Case study: a three-helix minibinder on a helix-turn-helix protein

One tyrosine gives this site its character. Its aromatic ring offers a broad greasy surface and its hydroxyl a polar handle, and lysines and arginines crowd around it. The target is a helix-turn-helix protein from Bacteroidota, a class of fold best known for binding DNA, and the sequence shown may be only one domain of it. Every structure and every effect on binding described here is computed by a prediction model, not measured.

Target sequence: MKKSEKMYAKLSARLTDEEIVDGYLFNDDEVSAEEREVDHQEFLALRMKRLSEMTEGEKLFGRLMKLKYRMQDYFETKEFDPAYSFARLLKGYSSIINRSNKEFAKDLGLHHSKLSRLLNGKEKPNVELMYRLDKHSNGELPAHYWWRLYAKEFEHTIMNDQEKRAEESKRVSNALRTG
Starting binder, 74 residues: MSKEFIKEIMEGLDDFLYALESSIINDPDEIDKALKKLVKKYDKFLDEDLDDDEIEEINESFDLAFYEAGKILR

Modelled complex:
């Protein structure tokens, strides 16, 4: 078996579920600890050279993908998490792109005061904003992700909004009687 | 215990980068899935008491992994 095919099989096995096998590709029983250390040091030297050559723009893709994966994982949970409010993740996106609030508002075709209210949770997002964020991220953070994010927040609001619920109940007559 | 988890994440990222450079992994869906699992593993670990240098080293390795993967995904 070629070294590349053996490595691919090990990587695939390592990543088949959420558990990453502890150093499996470098902890192969067929390779001595000393040989493993030498190979690792040579690979690290090459990586350090490439890392020193990266620009901030080249790092942007990965930072966006990390945010995207965290949103996807959050969507698999049932509970609203305040750390994942729409405003908090909008701030997270703004920080990733390294633009001032004024620059980011201009990018989105918004007045800076509207962006400020969105970032501070003082204004509800609309679908137009979600379309602009989709385009701004070049499709990496699609509009329906921003919708799913806000939907979990809004559901939490509904479930806990006893004062508003009581107020609106006063406007209803002939409520259904079951059982 | 935290140093062992750092080693696991760094070795996983090293293996991923090697697989990319050697064309061992080249399917966009498999690349995306591998990166997502590495991020998820790190996120579960992030509650550990890591110092700033360790966090920066891991973040730099993720930056490189995503940069190299992006050449294939884009």
């Amino acid at each position: 078996m070629k070294k590349s095919e053996k490595m691919y099989a090990k990587l695939s096995a390592r990543l088949t579920d959420e558990e990453i096998v502890d150093g499996y590709l470098f902890n192969d029983d067929e390779v001595s600890a000393e040989e493993r250390e030498v190979d690792h040091q040579e690979f690290l030297a090459l990586r350090m050279k490439r890392l020193s050559e990266m620009t901030e723009g080249e790092k942007l893709f990965g930072r966006l993908m990390k945010l995207k994966y965290r949103m996807q994982d959050y969507f698999e949970t049932k509970e609203f998490d305040p750390a994942y409010s729409f405003a908090r993740l909008l701030k997270g996106y703004s920080s990733i792109i390294n633009r001032s609030n004024k620059e980011f508002a201009k990018d989105l075709g918004l007045h800076h005061s509207k962006l400020s209210r969105l970032l501070n949770g003082k204004e509800k997002p609309n679908v137009e904003l979600m379309y602009r964020l989709d385009k701004h991220s070049n499709g990496e953070l699609p509009a329906h992700y921003w919708w799913r994010l806000y939907a979990k927040e809004f559901e939490h609001t509904i479930m806990n909004d006893q004062e508003k619920r009581a107020e609106e109940s006063k406007r209803v007559s002939n409520a259904l009687r079951t059982g | 215990m935290s140093k062992e988890f750092i080693k696991e994440i760094m070795e996983g990222l090293d293996d991923f980068l090697y697989a990319l450079e050697s064309s061992i992994i080249n399917d966009p869906d498999e690349i995306d899935k591998a990166l997502k699992k590495l991020v998820k593993k790190y996120d579960k670990f992030l509650d550990e008491d890591l110092d700033d240098d360790e966090i920066e080293e891991i973040n730099e390795s993720f930056d490189l992994a995503f940069y190299e993967a992006g050449k294939i995904l884009r």

The tyrosine is the target's Y69. Near it lie the basic residues R47, R50, R63, K66 and R70, the greasy F43, L51, M54, F61 and M65, and the acidic E58 and D73. The binder is a bundle of three helices with many acidic side chains. In each round, substitutions are made on the best design so far, called the reference, which at first is the starting binder.

The first round combines M10L, K41R and R74Q. In the reference, M10 on helix 1 grazes the target's R47, K41 on helix 2 has no steady contact, and R74 in the tail brushes F61 and E140. The result is a predicted gain, and all three substitutions are carried forward. L10 loses its touch on the target, R41 now skims D22, and Q74 rests against F61. An uncharged side chain may suit greasy F61 better than arginine does, but the three effects cannot be separated.

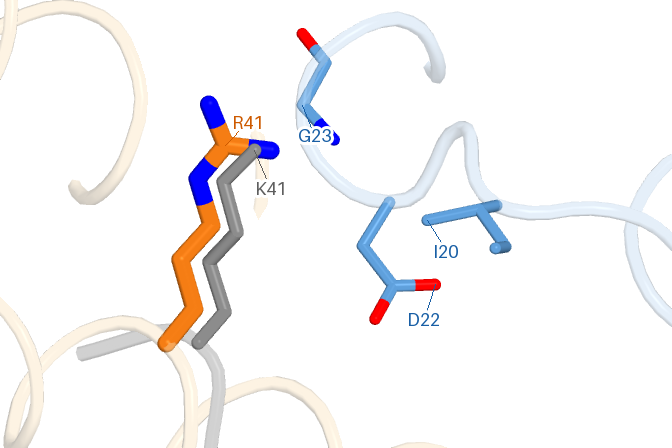
K41R on the binder, with the old side chain in gray, the new one in orange and the target's I20, D22 and G23 in blue. Dashes in these pictures mark polar contacts in a single prediction; the text follows the consensus of the predictions, so the two can differ.

Next come D14T, L17M and F66N. D14 on helix 1 forms a salt bridge with the target's R47, its neighbor L17 has no steady contact, and F66 on helix 3 lies over G62, M65, K66 and Y69. The combination is predicted to be very harmful, and the reference stays. The model finds no settled pose, so there are no new contacts to read. One likely factor is that asparagine is too polar and small to replace a ring on this patch.

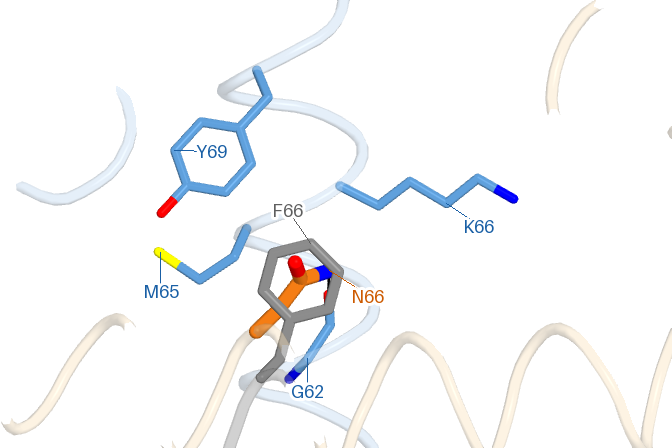
F66N on the binder, beside the target's G62, M65, K66 and Y69.

The following round pairs E21D with D49E. E21 on helix 1 holds the target's R50 in a salt bridge, while D49 sits in a loop without steady contact. By the model, the new design is far less likely to bind, and it is dropped. Again no reliable pose emerges. Both substitutions keep the negative charge and change only length, so a shorter reach toward R50 is a possible cause, though a thin one for so large a drop.

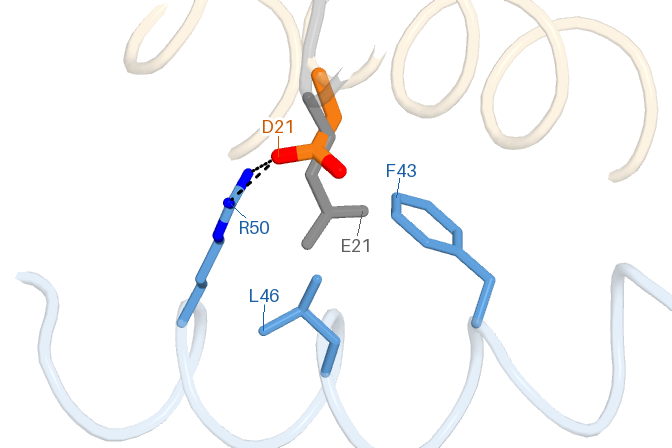
E21D on the binder, facing the target's F43, L46 and R50.

Y18H, K36Y and L73D are then tried together. Y18 on helix 1 rests on the target's M7. K36 on helix 2 lies along Y69 and hydrogen-bonds to Q72, and L73 on helix 3 has no steady contact. The modelled interaction gets much weaker, and the reference is kept. With no dependable pose, the cause stays open; the loss of the lysine's positive charge and its bond to Q72 may contribute.

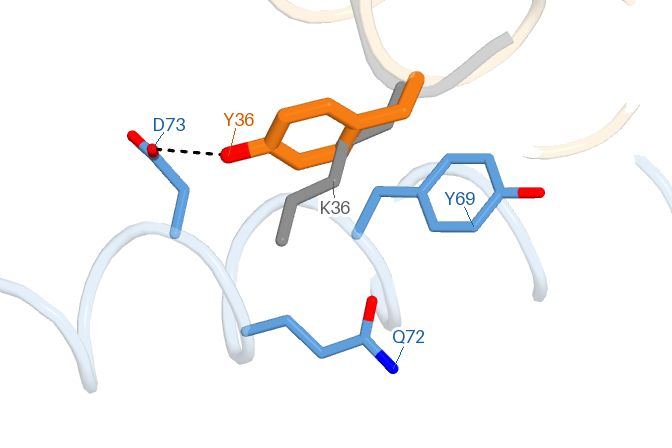
K36Y on the binder, near the target's Y69, Q72 and D73.

E11Q and Y67D follow. E11 on helix 1 only skims the target's F26, whereas Y67 on helix 3 covers M54 and E58. This brings a large predicted loss, and neither substitution is kept. The pose cannot be trusted, but Y67D would remove a ring and set a negative charge near the target's own acidic E58, which should repel it.

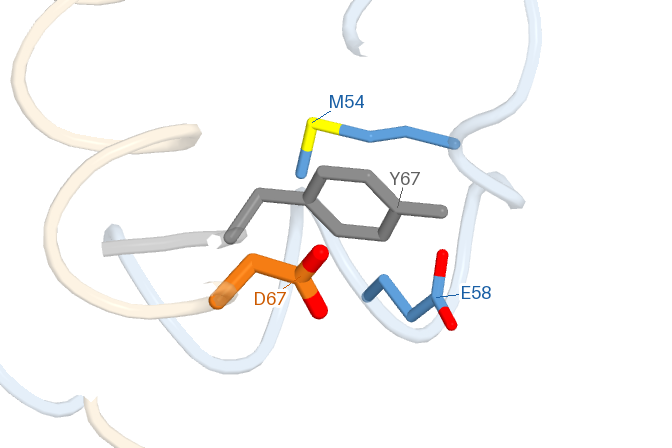
Y67D on the binder, at the target's M54 and E58.

Position 67 returns in Y67F, alongside S61A. S61, also on helix 3, brushes the target's R47, and Y67 still covers M54 and E58. The pair is less likely to bind, by the model, and the reference stands. A61 and F67 keep those same contacts. The pose shifts: K7 and K37 gain salt bridges with E37 and D22, L38 reaches L25, and I24 leaves M7. The contacts do not explain the loss, though phenylalanine lacks the hydroxyl that tyrosine could offer E58.

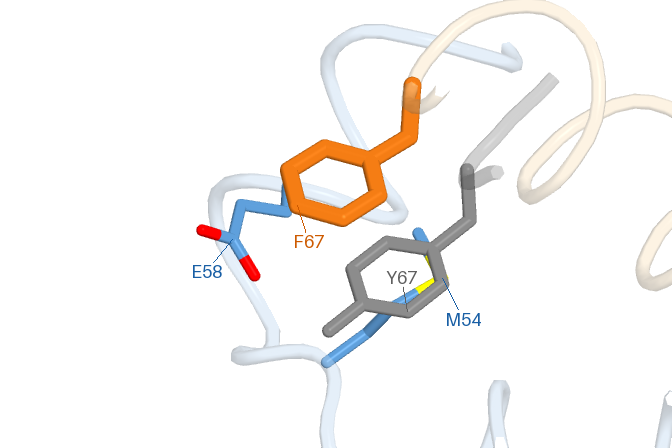
Y67F on the binder, over the target's M54 and E58.

D14E is now combined with K40E. D14 is salt-bridged to the target's R47, and K40 on helix 2 lightly touches D73. The model predicts a steep loss, so the reference does not change. No clear pose is returned. K40E places a negative charge near the acidic D73, where repulsion is expected; D14E keeps its charge but is longer, and its share is unknown.

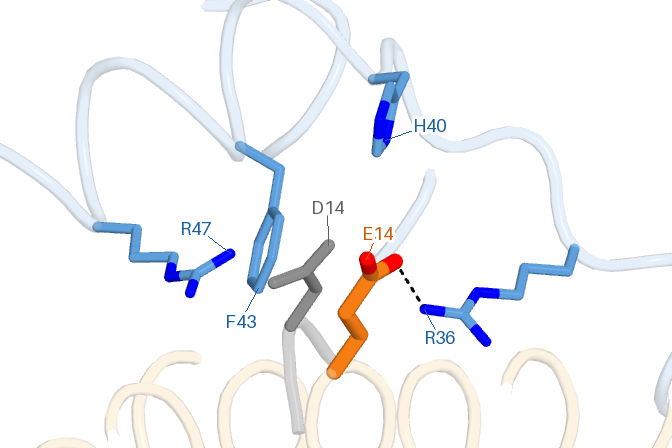
D14E on the binder, near the target's R36, H40, F43 and R47.

S61A appears again, this time with F66M. S61 brushes the target's R47, and F66 spans G62, M65, K66 and Y69. Here the predicted gain is large, and the design with both substitutions becomes the reference. A61 still brushes R47, and M66 covers the same four residues. As the pose shifts, E11 meets H40, D14 lies closer along R47 and E21 reaches L46, while K36 loses its bond to Q72 and D63 its hold on K59 and R63. Methionine is greasy enough to keep the patch covered, but the contacts do not account for the size of the gain.

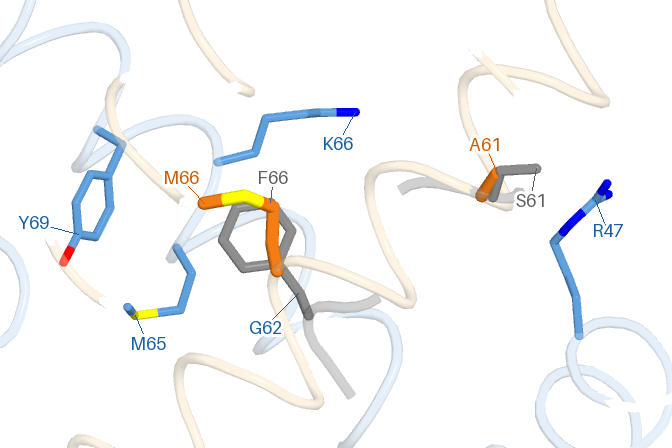
F66M and S61A on the binder, with the target's R47, G62, M65, K66 and Y69.

F16R and A61Y come next. F16 on helix 1 makes no steady contact with the target, and A61 only brushes R47. Together they are predicted to be strongly harmful, and the reference remains. No firm pose results. If F16 helps hold the binder's own helices together, a charged arginine would fit poorly there; the bulk of Y61 may matter as well.

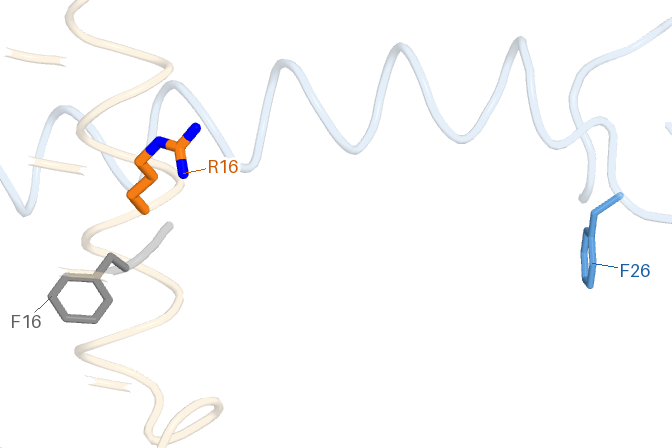
F16R on the binder, shown with the target's F26.

The next design carries L10Q and Y67W. L10 touches the target's R47 lightly. Y67 now rests on M54, E58 and F61 and hydrogen-bonds to E58. The modelled interaction becomes far weaker, and both substitutions are discarded. The pose is unsettled. Tryptophan keeps an aromatic surface but is larger and has no hydroxyl, so it may not fit the space that tyrosine fills.

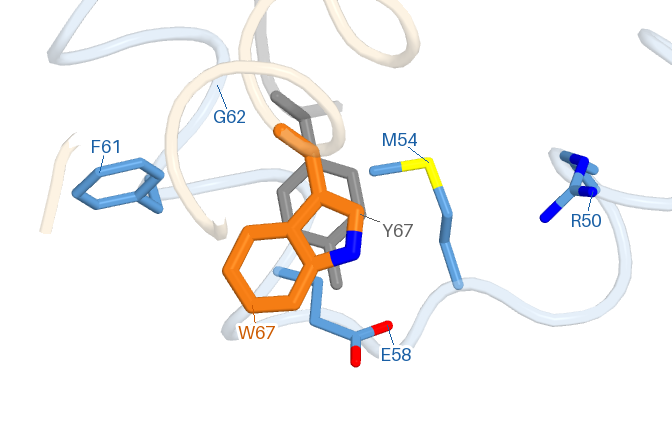
Y67W on the binder, among the target's R50, M54, E58, F61 and G62.

L17Q is joined by E30N. L17 lies against the target's R47, and E30 on helix 2 has no steady contact. There is a predicted loss, and the reference holds. Q17 moves onto F43, and N30 gains a hydrogen bond to D17. D15 and Y18 reach V38, K37 pairs with E18, E21 leaves L46, and K71 moves away from the like-charged R50. New contacts do not make up the difference; polar glutamine is probably a poorer partner for greasy F43 than leucine would be.

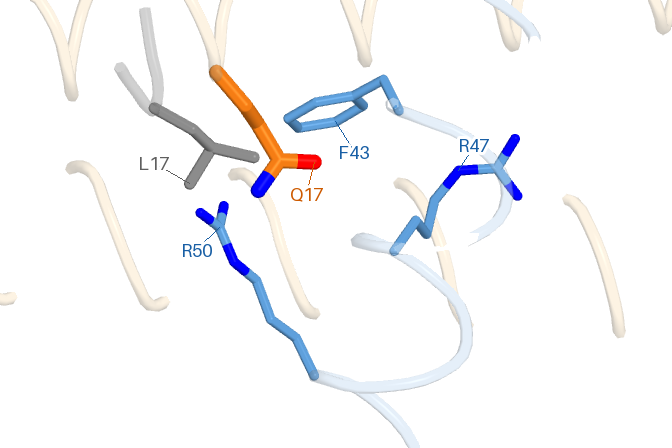
L17Q on the binder, by the target's F43, R47 and R50.

M66F is then paired with E68Y. M66 covers the target's G62, M65, K66 and Y69, and E68 on helix 3 is salt-bridged to R50. By the model this design is more likely to bind, and it becomes the reference. F66 rests on M65, K66 and Y69, and Y68 lies against R50. V39 reaches D73 and Y42 hydrogen-bonds to K66, while L17 loses R47, I24 loses M7 and K71 again leaves R50. Aromatic rings sit well against positive charges, which may favor both new side chains, though neither is tested alone.

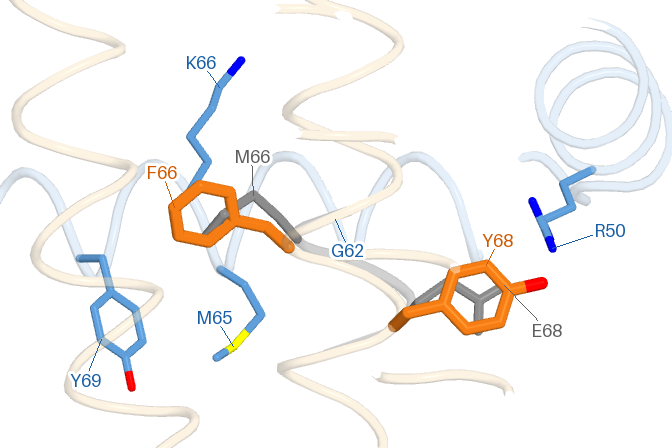
M66F and E68Y on the binder, with the target's R50, G62, M65, K66 and Y69.

The next pair is E11S and D15A. E11 rests on the target's H40, and D15 skims F43. The two are predicted to be harmless, with no real change, so the reference stays as it is. S11 has no steady contact, A15 skims Y8, and L38 reaches V21. The contacts given up here probably carry little of the interaction.

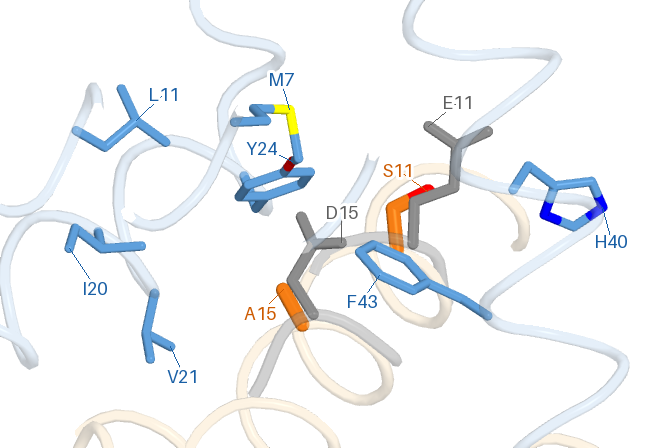
D15A and E11S on the binder, near the target's M7, L11, I20, V21, Y24, H40 and F43.

E21D is tried again, now with D32N. E21 is salt-bridged to the target's R50, and D32 on helix 2 touches and hydrogen-bonds to Y69. A severe predicted loss follows, and the reference survives. D21 keeps its salt bridge, but N32 only grazes Y69. The backbone of K36 bonds to Y69 as its side chain pulls away, V39 loses R70 and D73, and F66 gains G62. The damage gathers around Y69, where losing the aspartate's charge may weaken the bond to the hydroxyl. That points to D32N without clearing E21D.

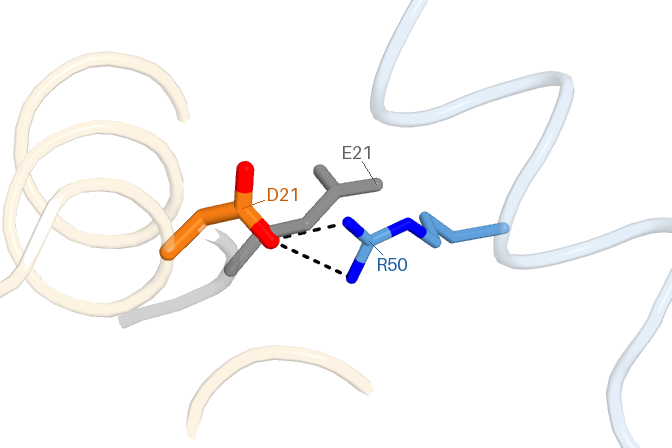
E21D on the binder, opposite the target's R50.

E11S also returns, with D43N. E11 rests on the target's H40. D43 on helix 2 is salt-bridged to R70 and hydrogen-bonded to Y84, with the like-charged D73 close by. The pair is predicted to be very harmful, and the reference is retained. S11 loses its contact, while N43 hydrogen-bonds to R70, D73 and Y84. The pose shifts: K40 meets D73, F62 meets K66 and D63 pairs with R63, but D14 leaves R47, V39 leaves D73 and Y42 loses K66. Neutral N43 cannot match the charge attraction to R70, a likely reason since E11S came through unharmed beside D15A.

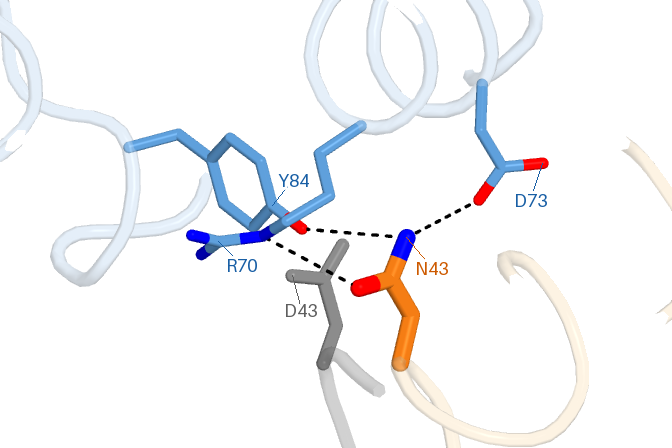
D43N on the binder, with the target's R70, D73 and Y84.

E11S is finally placed beside A69G. E11 rests on the target's H40, and A69 on helix 3 has no steady contact. The model sees practically no difference, and the reference is unchanged. S11 skims H40 and G69 touches nothing. D15 reaches Y8, and the backbones of N26 and D27 bond to D17. The salt bridge from D43 to R70 is absent here, yet the prediction holds steady, so that bridge alone may not decide the outcome.

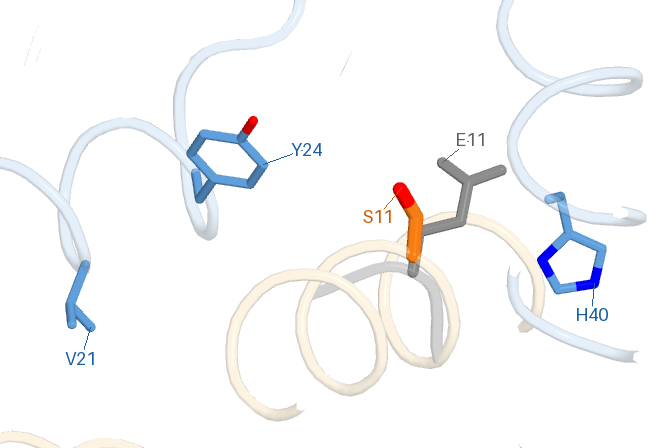
E11S on the binder, near the target's V21, Y24 and H40.

The best design overall is therefore the one made with M66F and E68Y. It differs from the starting binder by M10L, K41R, S61A, E68Y and R74Q, with F66 back in place, and its modelled interaction is far stronger.

Final binder: MSKEFIKEILEGLDDFLYALESSIINDPDEIDKALKKLVKRYDKFLDEDLDDDEIEEINEAFDLAFYYAGKILQ

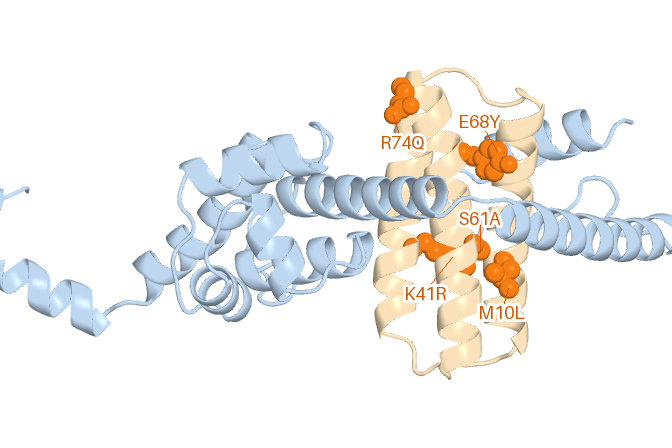
The whole final complex, with the target in pale blue, the binder in pale orange and the side chains that differ from the start as orange spheres.

What the predictions favor is a greasy, aromatic-rich helix 3 framed by well-placed acids. At 66, a broad greasy side chain, F or M, covers M65, K66 and Y69; polar N appears only in a failed combination. At 67, tyrosine suits M54, E58 and F61, and D, F and W all come with losses, though never alone. At 68, tyrosine against R50 is part of a gain. Aspartate is the safer choice at 32 for Y69, at 43 for R70 and at 14 for R47, as is glutamate at 21 for R50, since every replacement tried there falls in a weaker design. Position 17 seems to prefer leucine, and position 40 a positive charge facing D73. Position 11 tolerates serine. The things to avoid are acids near E58 or D73, polar side chains on the greasy patch, and neutral stand-ins for the acids that face Y69 and the arginines. Most of these substitutions were tested in company, so each lesson is a lead, not a proof.